An aspartate stands out on the helical face of this target, a DUF3135 domain-containing protein from Motiliproteus. Its negative charge sits beside a stretch of mostly hydrophobic side chains, and the starting nanobody meets it with two arginines.

Target sequence: MDISQKMSPRQQATLSTLIRRFNQERLPRIQAMQVRVHQGELLGEIELQYLERVIRDLRRNQAKALGNPRFEALLSKVVALYVDVTDKALENERAFRQR

Starting nanobody: QVQLVESGGGLVQAGGSLRLSCAASGSGVIFIIMGWYRQAPGKQREVVATSVEGGLTNYADSVKGRFTISRDNDKNTVDLQMNNLKPEDTADYYCRARARDENGYQDIYWGQGTQVTVSS

Modelled complex:
Amino acid sequence: MDISQKMSPRQQATLSTLIRRFNQERLPRIQAMQVRVHQGELLGEIELQYLERVIRDLRRNQAKALGNPRFEALLSKVVALYVDVTDKALENERAFRQR
Amino acid sequence: QVQLVESGGGLVQAGGSLRLSCAASGSGVIFIIMGWYRQAPGKQREVVATSVEGGLTNYADSVKGRFTISRDNDKNTVDLQMNNLKPEDTADYYCRARARDENGYQDIYWGQGTQVTVSS
């Protein structure tokens, strides 16, 4: 198997900190965006760029955390949120243009 | 401008496998999200698997461990390897993409679908 199955205590602590900070800081912001777009709100360019940055940051850590169940669960949740939020924002924008 | 063409559907017995493929084309676009959705008769369309730029993936709970999505950015293809198929997997399967153009505008595109039938 790969290196991720034999993570050192330091590597495990670093990954745990990344996951904890993501859950505390970024996940609530994305979930708040989700609530707002499902209420019909539009997202601005700054908000869209933030979502792209979140995805990019997760991608940068993917190789280091390959096979880690906690990271994979976080990744799955954030990908689902990213797709739902950006799809709904696009739908709202189309509806607004049709007024 | 953007076209999605699915292939690989068909009839298979329960426990069997199929590989769906979707070829995406379009001048001047980048495919941000590609994925597979399905719709069974009388049901709403549901997500099966999604691949976001850079290999990030998500699966419906009902297909985890059985289906694998893979993406080839050079060919702009997204495939769905479906193993251990069950009658409940019978549906029309649709390729879907979100693409961004040169000006930063995004849109969602759908293929015409490919039928998968899993017999008992």
């Amino acid at each position: 198997m790969d290196i991720s199955q034999k993570m050192s205590p330091r590597q495990q602590a670093t990954l745990s900190t990344l996951i904890r900070r993501f859950n505390q800081e970024r996940l609530p912001r994305i979930q708040a965006m989700q609530v707002r777009v499902h209420q019909g709100e539009l997202l601005g360019e700054i908000e869209l760029q933030y979502l792209e940055r979140v995805i990019r940051d997760l991608r940068r850590n993917q190789a280091k955390a390959l096979g880690n169940p906690r990271f994979e669960a976080l990744l799955s949740k954030v990908v689902a949120l990213y797709v739902d939020v950006t799809d709904k924002a696009l739908e709202n924008e189309r509806a607004f243009r049709q007024r | 401008q953007v076209q999605l063409v699915e292939s690989g559907g068909g009839l298979v017995q329960a426990g069997g496998s199929l590989r769906l493929s979707c070829a995406a084309s379009g001048s001047g676009v980048i495919f941000i999200i590609m994925g597979w959705y399905r719709q069974a008769p009388g049901k709403q369309r549901e997500v099966v698997a999604t691949s976001v730029e850079g290999g990030l993936t998500n699966y419906a709970d009902s297909v985890k461990g059985r289906f694998t999505i893979s993406r080839d950015n050079d060919k702009n293809t997204v495939d769905l390897q479906m193993n251990n198929l069950k009658p409940e997997d019978t549906a029309d399967y649709y390729c879907r993409a979100r693409a961004r153009d040169e000006n930063g505008y995004q849109d969602i595109y759908w293929g015409q679908g490919t039928q998968v039938t899993v017999s008992s």

Every structure here, and every verdict on whether a mutation helps, hurts or leaves binding alone, is computed rather than measured. Residues are numbered sequentially along each chain, not by an antibody scheme.

That aspartate is the target's Asp87, and its partners are Arg96 and Arg98 in the nanobody's CDR3 loop. CDR2 covers target Ile55, Leu75, Val79 and Tyr82, while Ile33 of CDR1 rests on target Val83.

## Variant 1: positions 55 and 57

Gly55Val and Thr57Ser, both in CDR2, leave predicted binding about the same. The valine packs against target Arg59 and makes a backbone hydrogen bond to target Gln62. However, binder Glu53 loses its backbone bond to Arg59, and the serine finds no steady partner. Gains and losses may cancel, and neither mutation is kept.

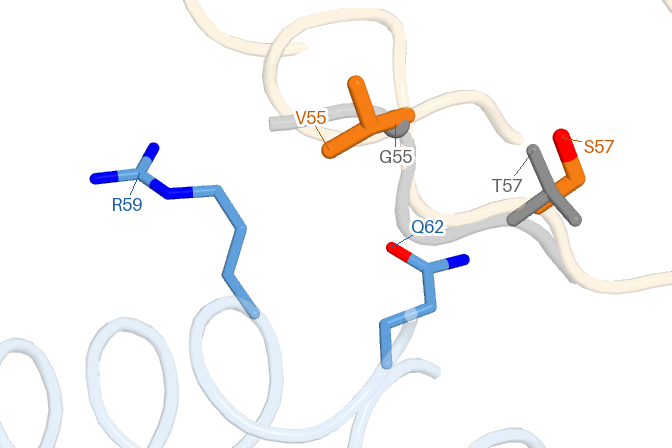
Gly55Val and Thr57Ser near target Arg59 and Gln62, with old side chains gray, new ones orange and target residues blue. Only one of the repeated predictions is pictured each time, with dashes for its possible hydrogen bonds; only those that persist from model to model count as bonds in the text.

## Variant 2: positions 56, 58 and 108

The combination of Leu56Thr, Asn58Phe and Ile108Val is inferior by the score. No reliable complex emerges, so only the old contacts offer clues. Binder Leu56 covers target Ile55, Leu75 and Val79, a greasy patch that a small, polar threonine probably suits poorly. The other mutations remove a hydrogen-bonding partner of target Ser76 and shorten a side chain lying against target Leu90.

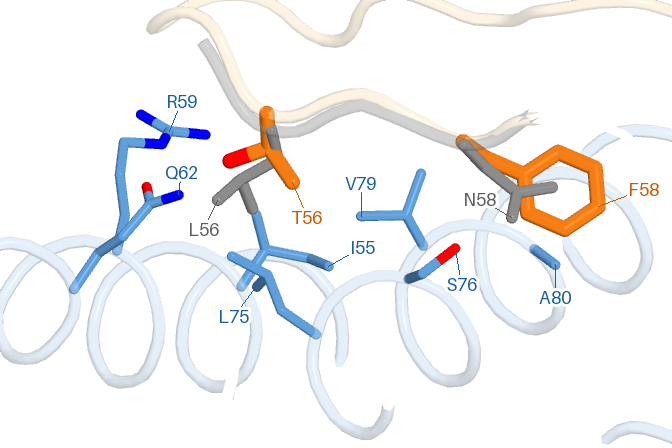
Leu56Thr and Asn58Phe with target Ile55, Leu75, Ser76 and Val79.

## Variant 3: positions 53 and 56

Glu53Gly with Leu56Met is predicted to strengthen binding. Methionine keeps the leucine's contacts and adds target Leu58 and Arg59, perhaps because its flexible chain adapts to the patch. Binder position 53 gives up its backbone bond to Arg59, though glycine may let the loop bend more easily. Either mutation could be responsible, and both enter the best design so far.

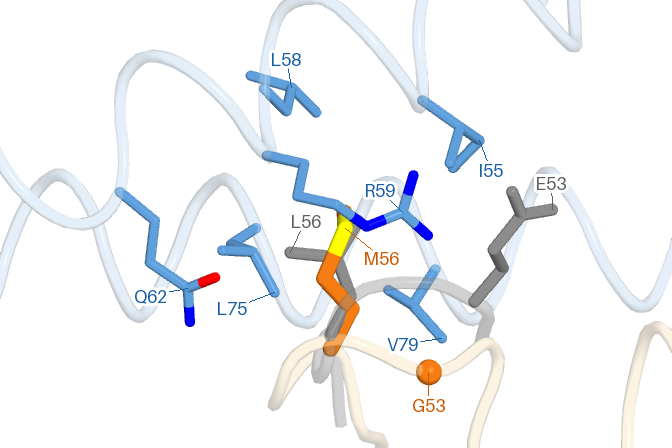
Leu56Met and Glu53Gly among target Ile55, Leu58, Arg59, Leu75 and Val79.

## Variant 4: positions 56 and 98

With Met56Trp and Arg98Asn, the design is far inferior by the score, and its placement on the target is uncertain. Tryptophan may be too bulky for the methionine's spot. Asparagine, short and neutral, is unlikely to replace an arginine that hydrogen-bonds to target Thr86 and forms a salt bridge with Asp87.

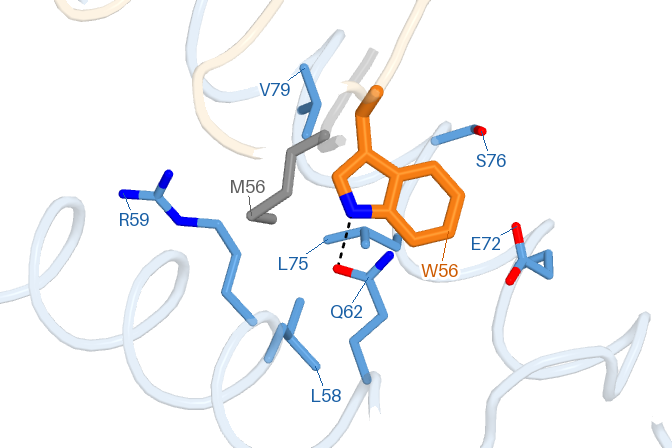
Met56Trp beside target Leu58, Arg59, Gln62, Leu75 and Val79.

## Variant 5: positions 56 and 57

Met56Leu plus Thr57Ile is predicted to weaken binding. Leucine touches everything the methionine does, as well as target Gln62, and the isoleucine gains a backbone hydrogen bond to that glutamine. The contacts do not explain the decline.

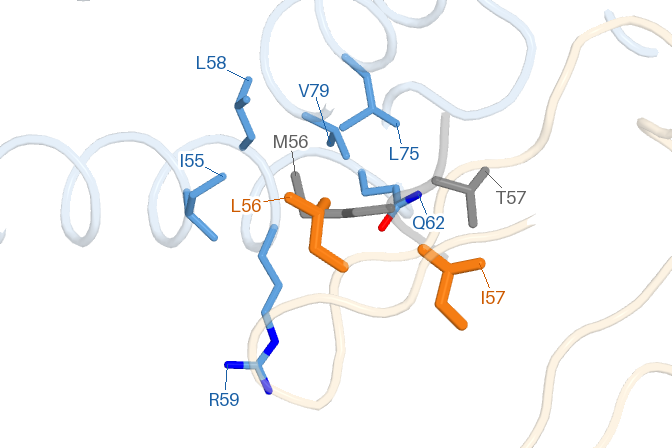
Met56Leu and Thr57Ile with target Ile55, Leu58, Gln62 and Val79.

## Variant 6: positions 98 and 106

Pairing Arg98Asn with Gln106His in CDR3 greatly weakens predicted binding, and the model settles on no trustworthy arrangement. The arginine that grips target Thr86 and Asp87 is again missing. Binder Gln106 normally leans on target Leu90, so its replacement may contribute too.

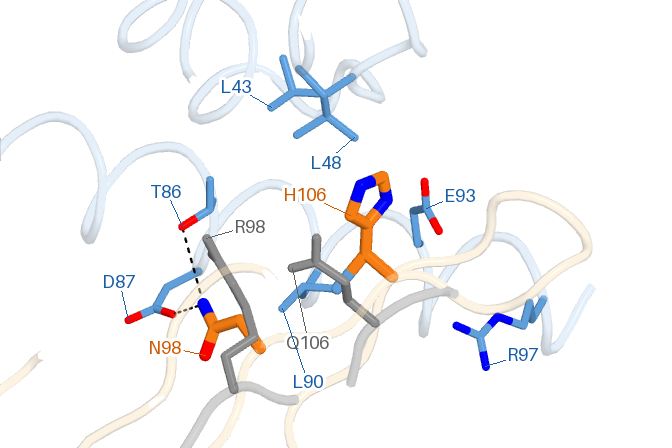
Arg98Asn and Gln106His near target Thr86, Asp87 and Leu90.

## Variant 7: positions 33 and 58

Ile33Lys and Asn58Val give a design that is far inferior by the score, with no dependable binding geometry. Binder Ile33 sits against target Tyr82 and Val83, where burying a lysine's charge would probably be costly. Valine's side chain also cannot reproduce the asparagine's hydrogen bond to target Ser76.

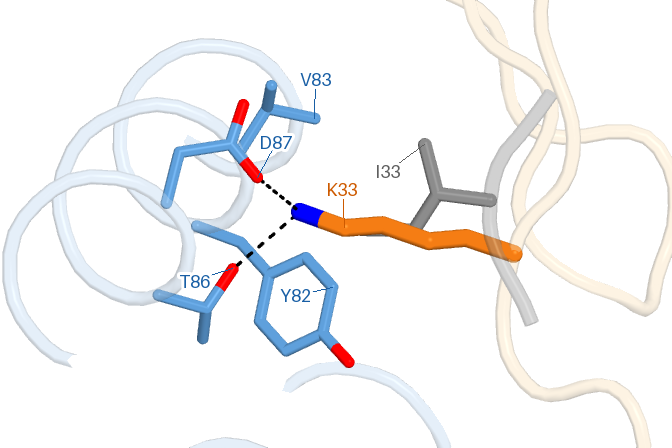
Ile33Lys with target Tyr82, Val83, Thr86 and Asp87.

## Variant 8: positions 98, 107 and 108

Together, Arg98Asn, Asp107Ser and Ile108Ala are predicted to weaken binding sharply. The new contacts cannot be read with confidence, but the mutations remove the charges that pair with target Asp87 and Arg94 and trim the side chain covering target Leu90. Arg98Asn recurs in these large losses, which casts suspicion on it without isolating it.

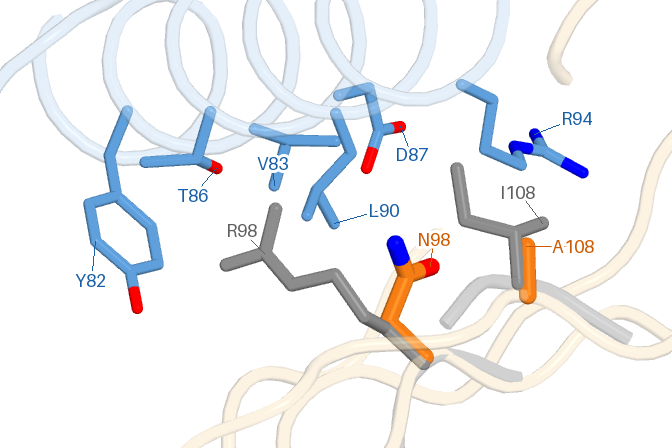
Arg98Asn and Ile108Ala, laid onto the earlier design's pose, near target Thr86, Asp87, Leu90 and Arg94.

## Variant 9: positions 53 and 55

The variant carrying Gly53Asn and Gly55Arg is inferior by the score. The asparagine only grazes target Ile55 and Arg59, and the arginine keeps the glycine's backbone bond to target Gln62. With contacts so similar, the cause is unclear; lost flexibility or a positive charge near target Arg59 could matter.

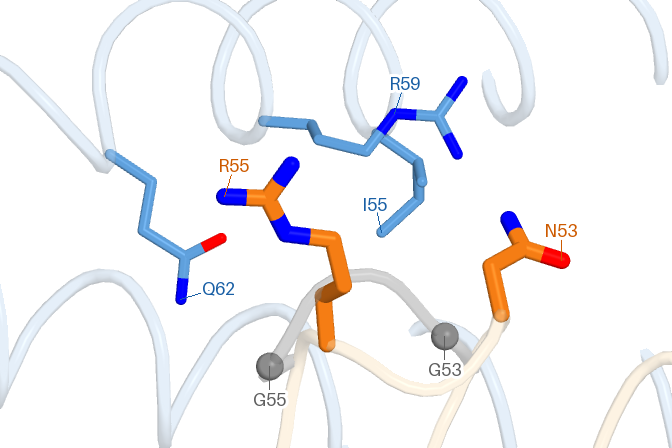
Gly55Arg and Gly53Asn beside target Ile55, Arg59 and Gln62.

## Variant 10: positions 54, 96 and 98

Gly54Ile, Arg96Thr and Arg98Leu weaken predicted binding by a wide margin, leaving no convincing complex. Both partners of target Asp87 are gone, and neither replacement can balance its charge. The isoleucine also adds bulk where glycine skims target Arg59 and Gln62.

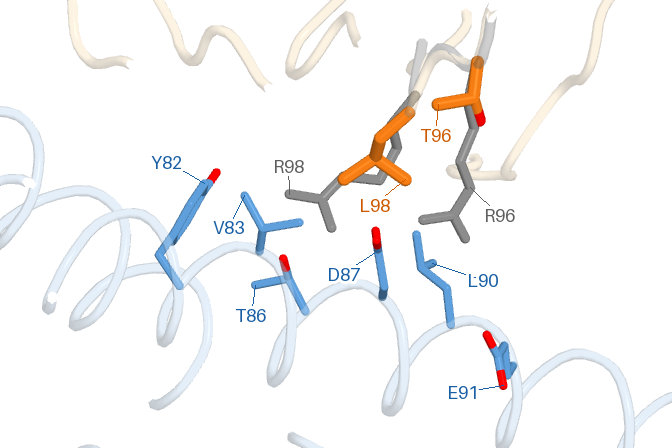
Arg98Leu and Arg96Thr, overlaid on the earlier design's pose, with target Val83, Thr86 and Asp87.

## Variant 11: positions 54 and 107

Gly54Glu with Asp107His is superior by the score. The contacts offer no explanation: the glutamate holds nothing steadily, and the histidine trades a salt bridge with target Arg94 for a faint touch. That bridge appears dispensable. Both mutations join the best design so far.

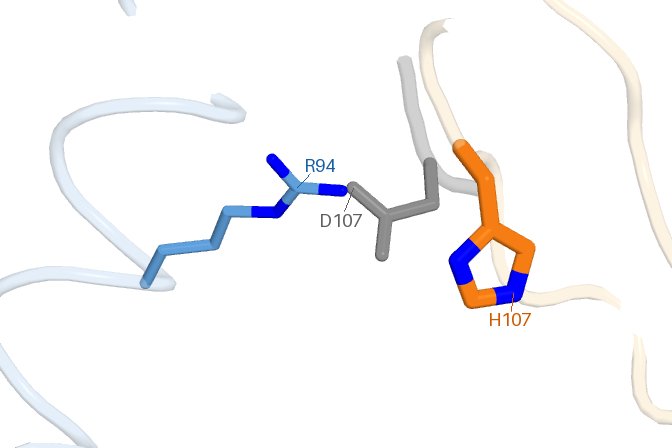
Asp107His next to target Arg94.

## Variant 12: positions 56 and 105

Introducing Met56Arg and Tyr105Arg is predicted to weaken binding severely, and the nanobody cannot be placed reliably. The first mutation would push a charge among target Ile55, Leu58, Leu75 and Val79. The second replaces a tyrosine that brushes target Arg97, possibly bringing like charges together.

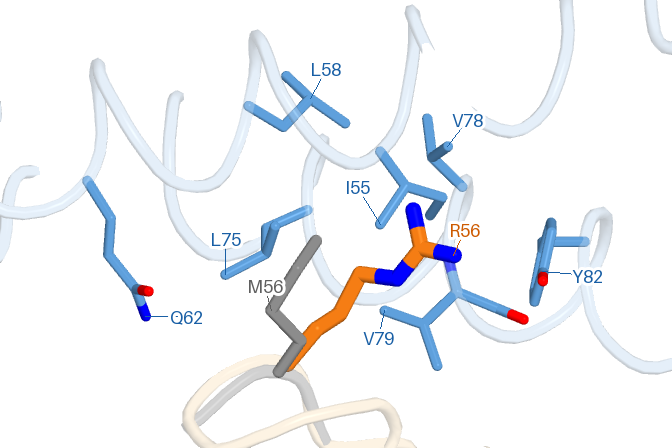
Met56Arg, superimposed on the earlier design's pose, among target Ile55, Leu58, Leu75 and Val79.

## Variant 13: positions 52, 57 and 58

Val52Leu, Thr57Ile and Asn58Tyr strengthen predicted binding. The longer leucine keeps target Tyr82, reaches target Ile55 and adds a backbone hydrogen bond to Arg59. The tyrosine gives up the hydrogen bond to target Ser76 and lies across Ser76, Val79 and Ala80, while binder position 57 stays peripheral.

Elsewhere, binder Glu54 now forms a salt bridge with target Arg59, and binder Ile33 slips off target Tyr82. The gain may come from CDR2 settling as a whole. All three mutations are carried into the best design so far.

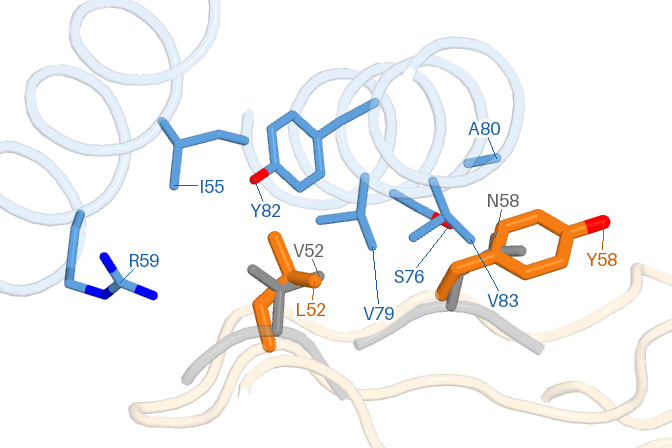
Val52Leu and Asn58Tyr with target Ile55, Arg59, Ser76, Val79, Ala80 and Tyr82.

## Variant 14: positions 53, 58 and 59

Gly53Lys, Tyr58Gln and Tyr59Asp make the design inferior by the score. Glutamine loses the ring's packing against target Ser76, lysine finds no lasting contact, and aspartate stays marginal. Backbone bonds from binder Leu52 and Gly55 to target Arg59 and Gln62 also disappear, suggesting that the loop shifts.

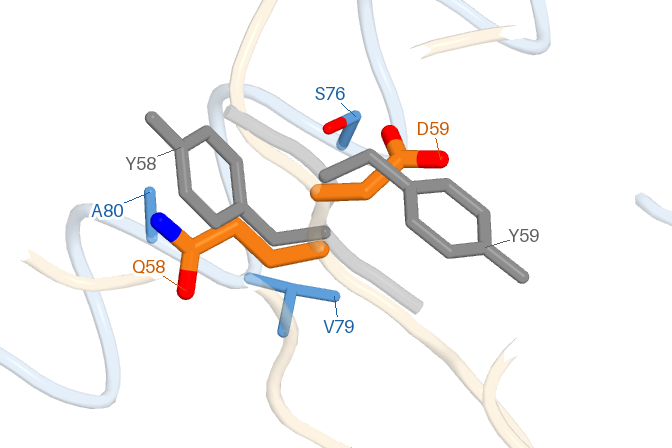
Tyr58Gln and Tyr59Asp near target Ser76, Val79 and Ala80.

## Variant 15: positions 53 and 96

With Gly53Asp and Arg96Thr, predicted binding is much weaker. Threonine loses the salt bridge to target Asp87, while aspartate, like the glycine, hardly meets target Arg59. Binder Arg98 loses its bond to the backbone of target Thr86, and binder Leu52 its backbone bond to Arg59. Both loops seem disturbed, so the cost may be shared.

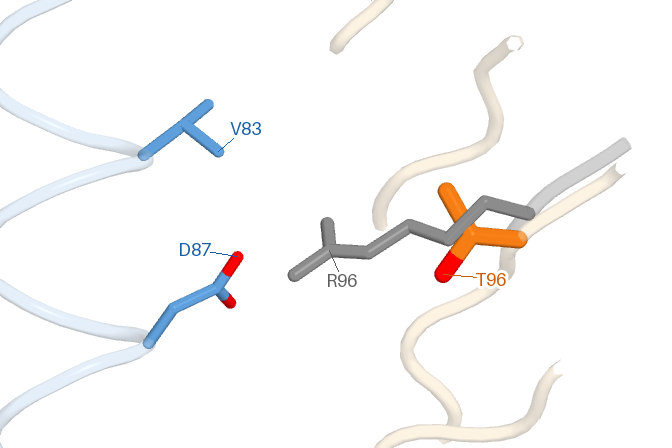
Arg96Thr beside target Val83 and Asp87.

## Variant 16: positions 33 and 105

Ile33Ala combined with Tyr105Phe is inferior by the score. The alanine loses contact with target Val83, probably because it is too short. The phenylalanine no longer rests on target Arg97, hinting that tyrosine's hydroxyl helps position the ring.

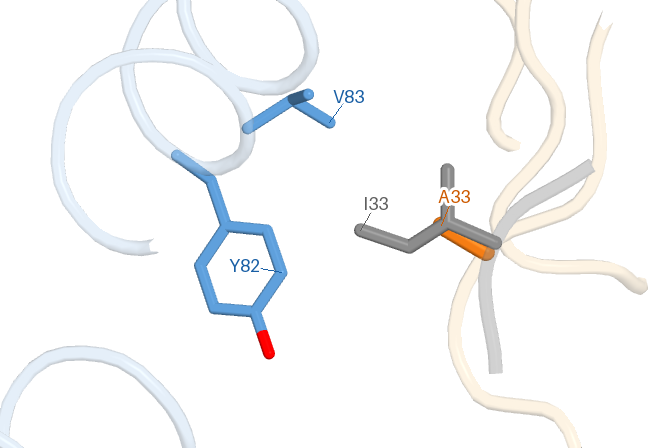
Ile33Ala with target Tyr82 and Val83.

## Variant 17: positions 55 and 58

Gly55Leu and Tyr58Thr are predicted to weaken binding. Leucine preserves the backbone bond to target Gln62, but the small threonine no longer covers target Ala80. Binder Leu52 and Glu54 also lose their hold on target Arg59, which may add to the cost.

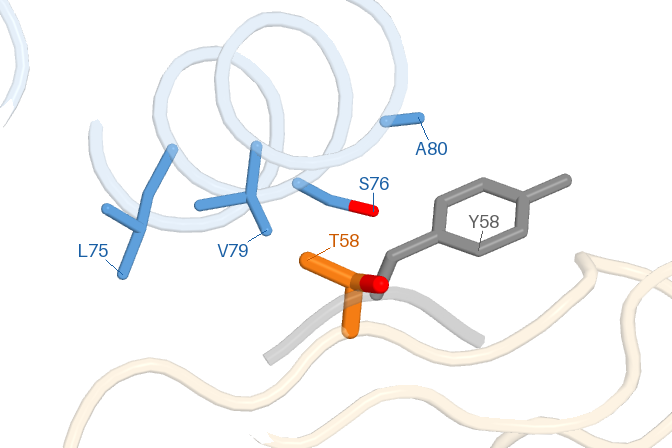
Tyr58Thr near target Leu75, Ser76, Val79 and Ala80.

## What this target wants

The best design overall is variant 13, far superior to the start by the score and with a confidently predicted interface. It carries Val52Leu, Glu53Gly, Gly54Glu, Leu56Met, Thr57Ile, Asn58Tyr and Asp107His.

Final nanobody: QVQLVESGGGLVQAGGSLRLSCAASGSGVIFIIMGWYRQAPGKQREVVATSLGEGMIYYADSVKGRFTISRDNDKNTVDLQMNNLKPEDTADYYCRARARDENGYQHIYWGQGTQVTVSS

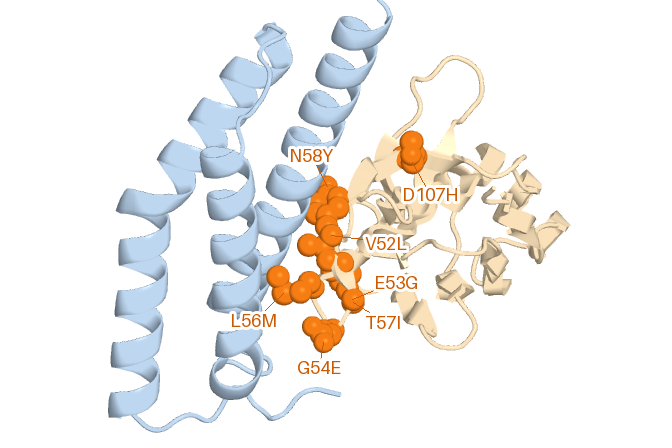
The whole final complex, with the target pale blue, the nanobody pale orange and side chains that differ from the start as orange spheres.

The predictions favor a binder that covers the hydrophobic patch with CDR2 and answers target Asp87 with CDR3. In CDR2, that means leucine at 52, a flexible, nonpolar methionine at 56 and a broad tyrosine at 58. Binder Glu54 complements target Arg59, and the loop's backbone bonds to target Arg59 and Gln62. In CDR3, the predictions favor keeping both Arg96 and Arg98, with binder Gln106 and Ile108 against target Leu90 and binder Tyr105 against target Arg97. Between the loops, binder position 33 appears to need a hydrophobic side chain long enough to reach target Val83.

The predictions disfavor removing either arginine, placing a positive charge at binder position 33 or 56, putting tryptophan at 56, shrinking Tyr58 or replacing Gly53. Each of these changes is tested alongside others, so the preferences remain inferences.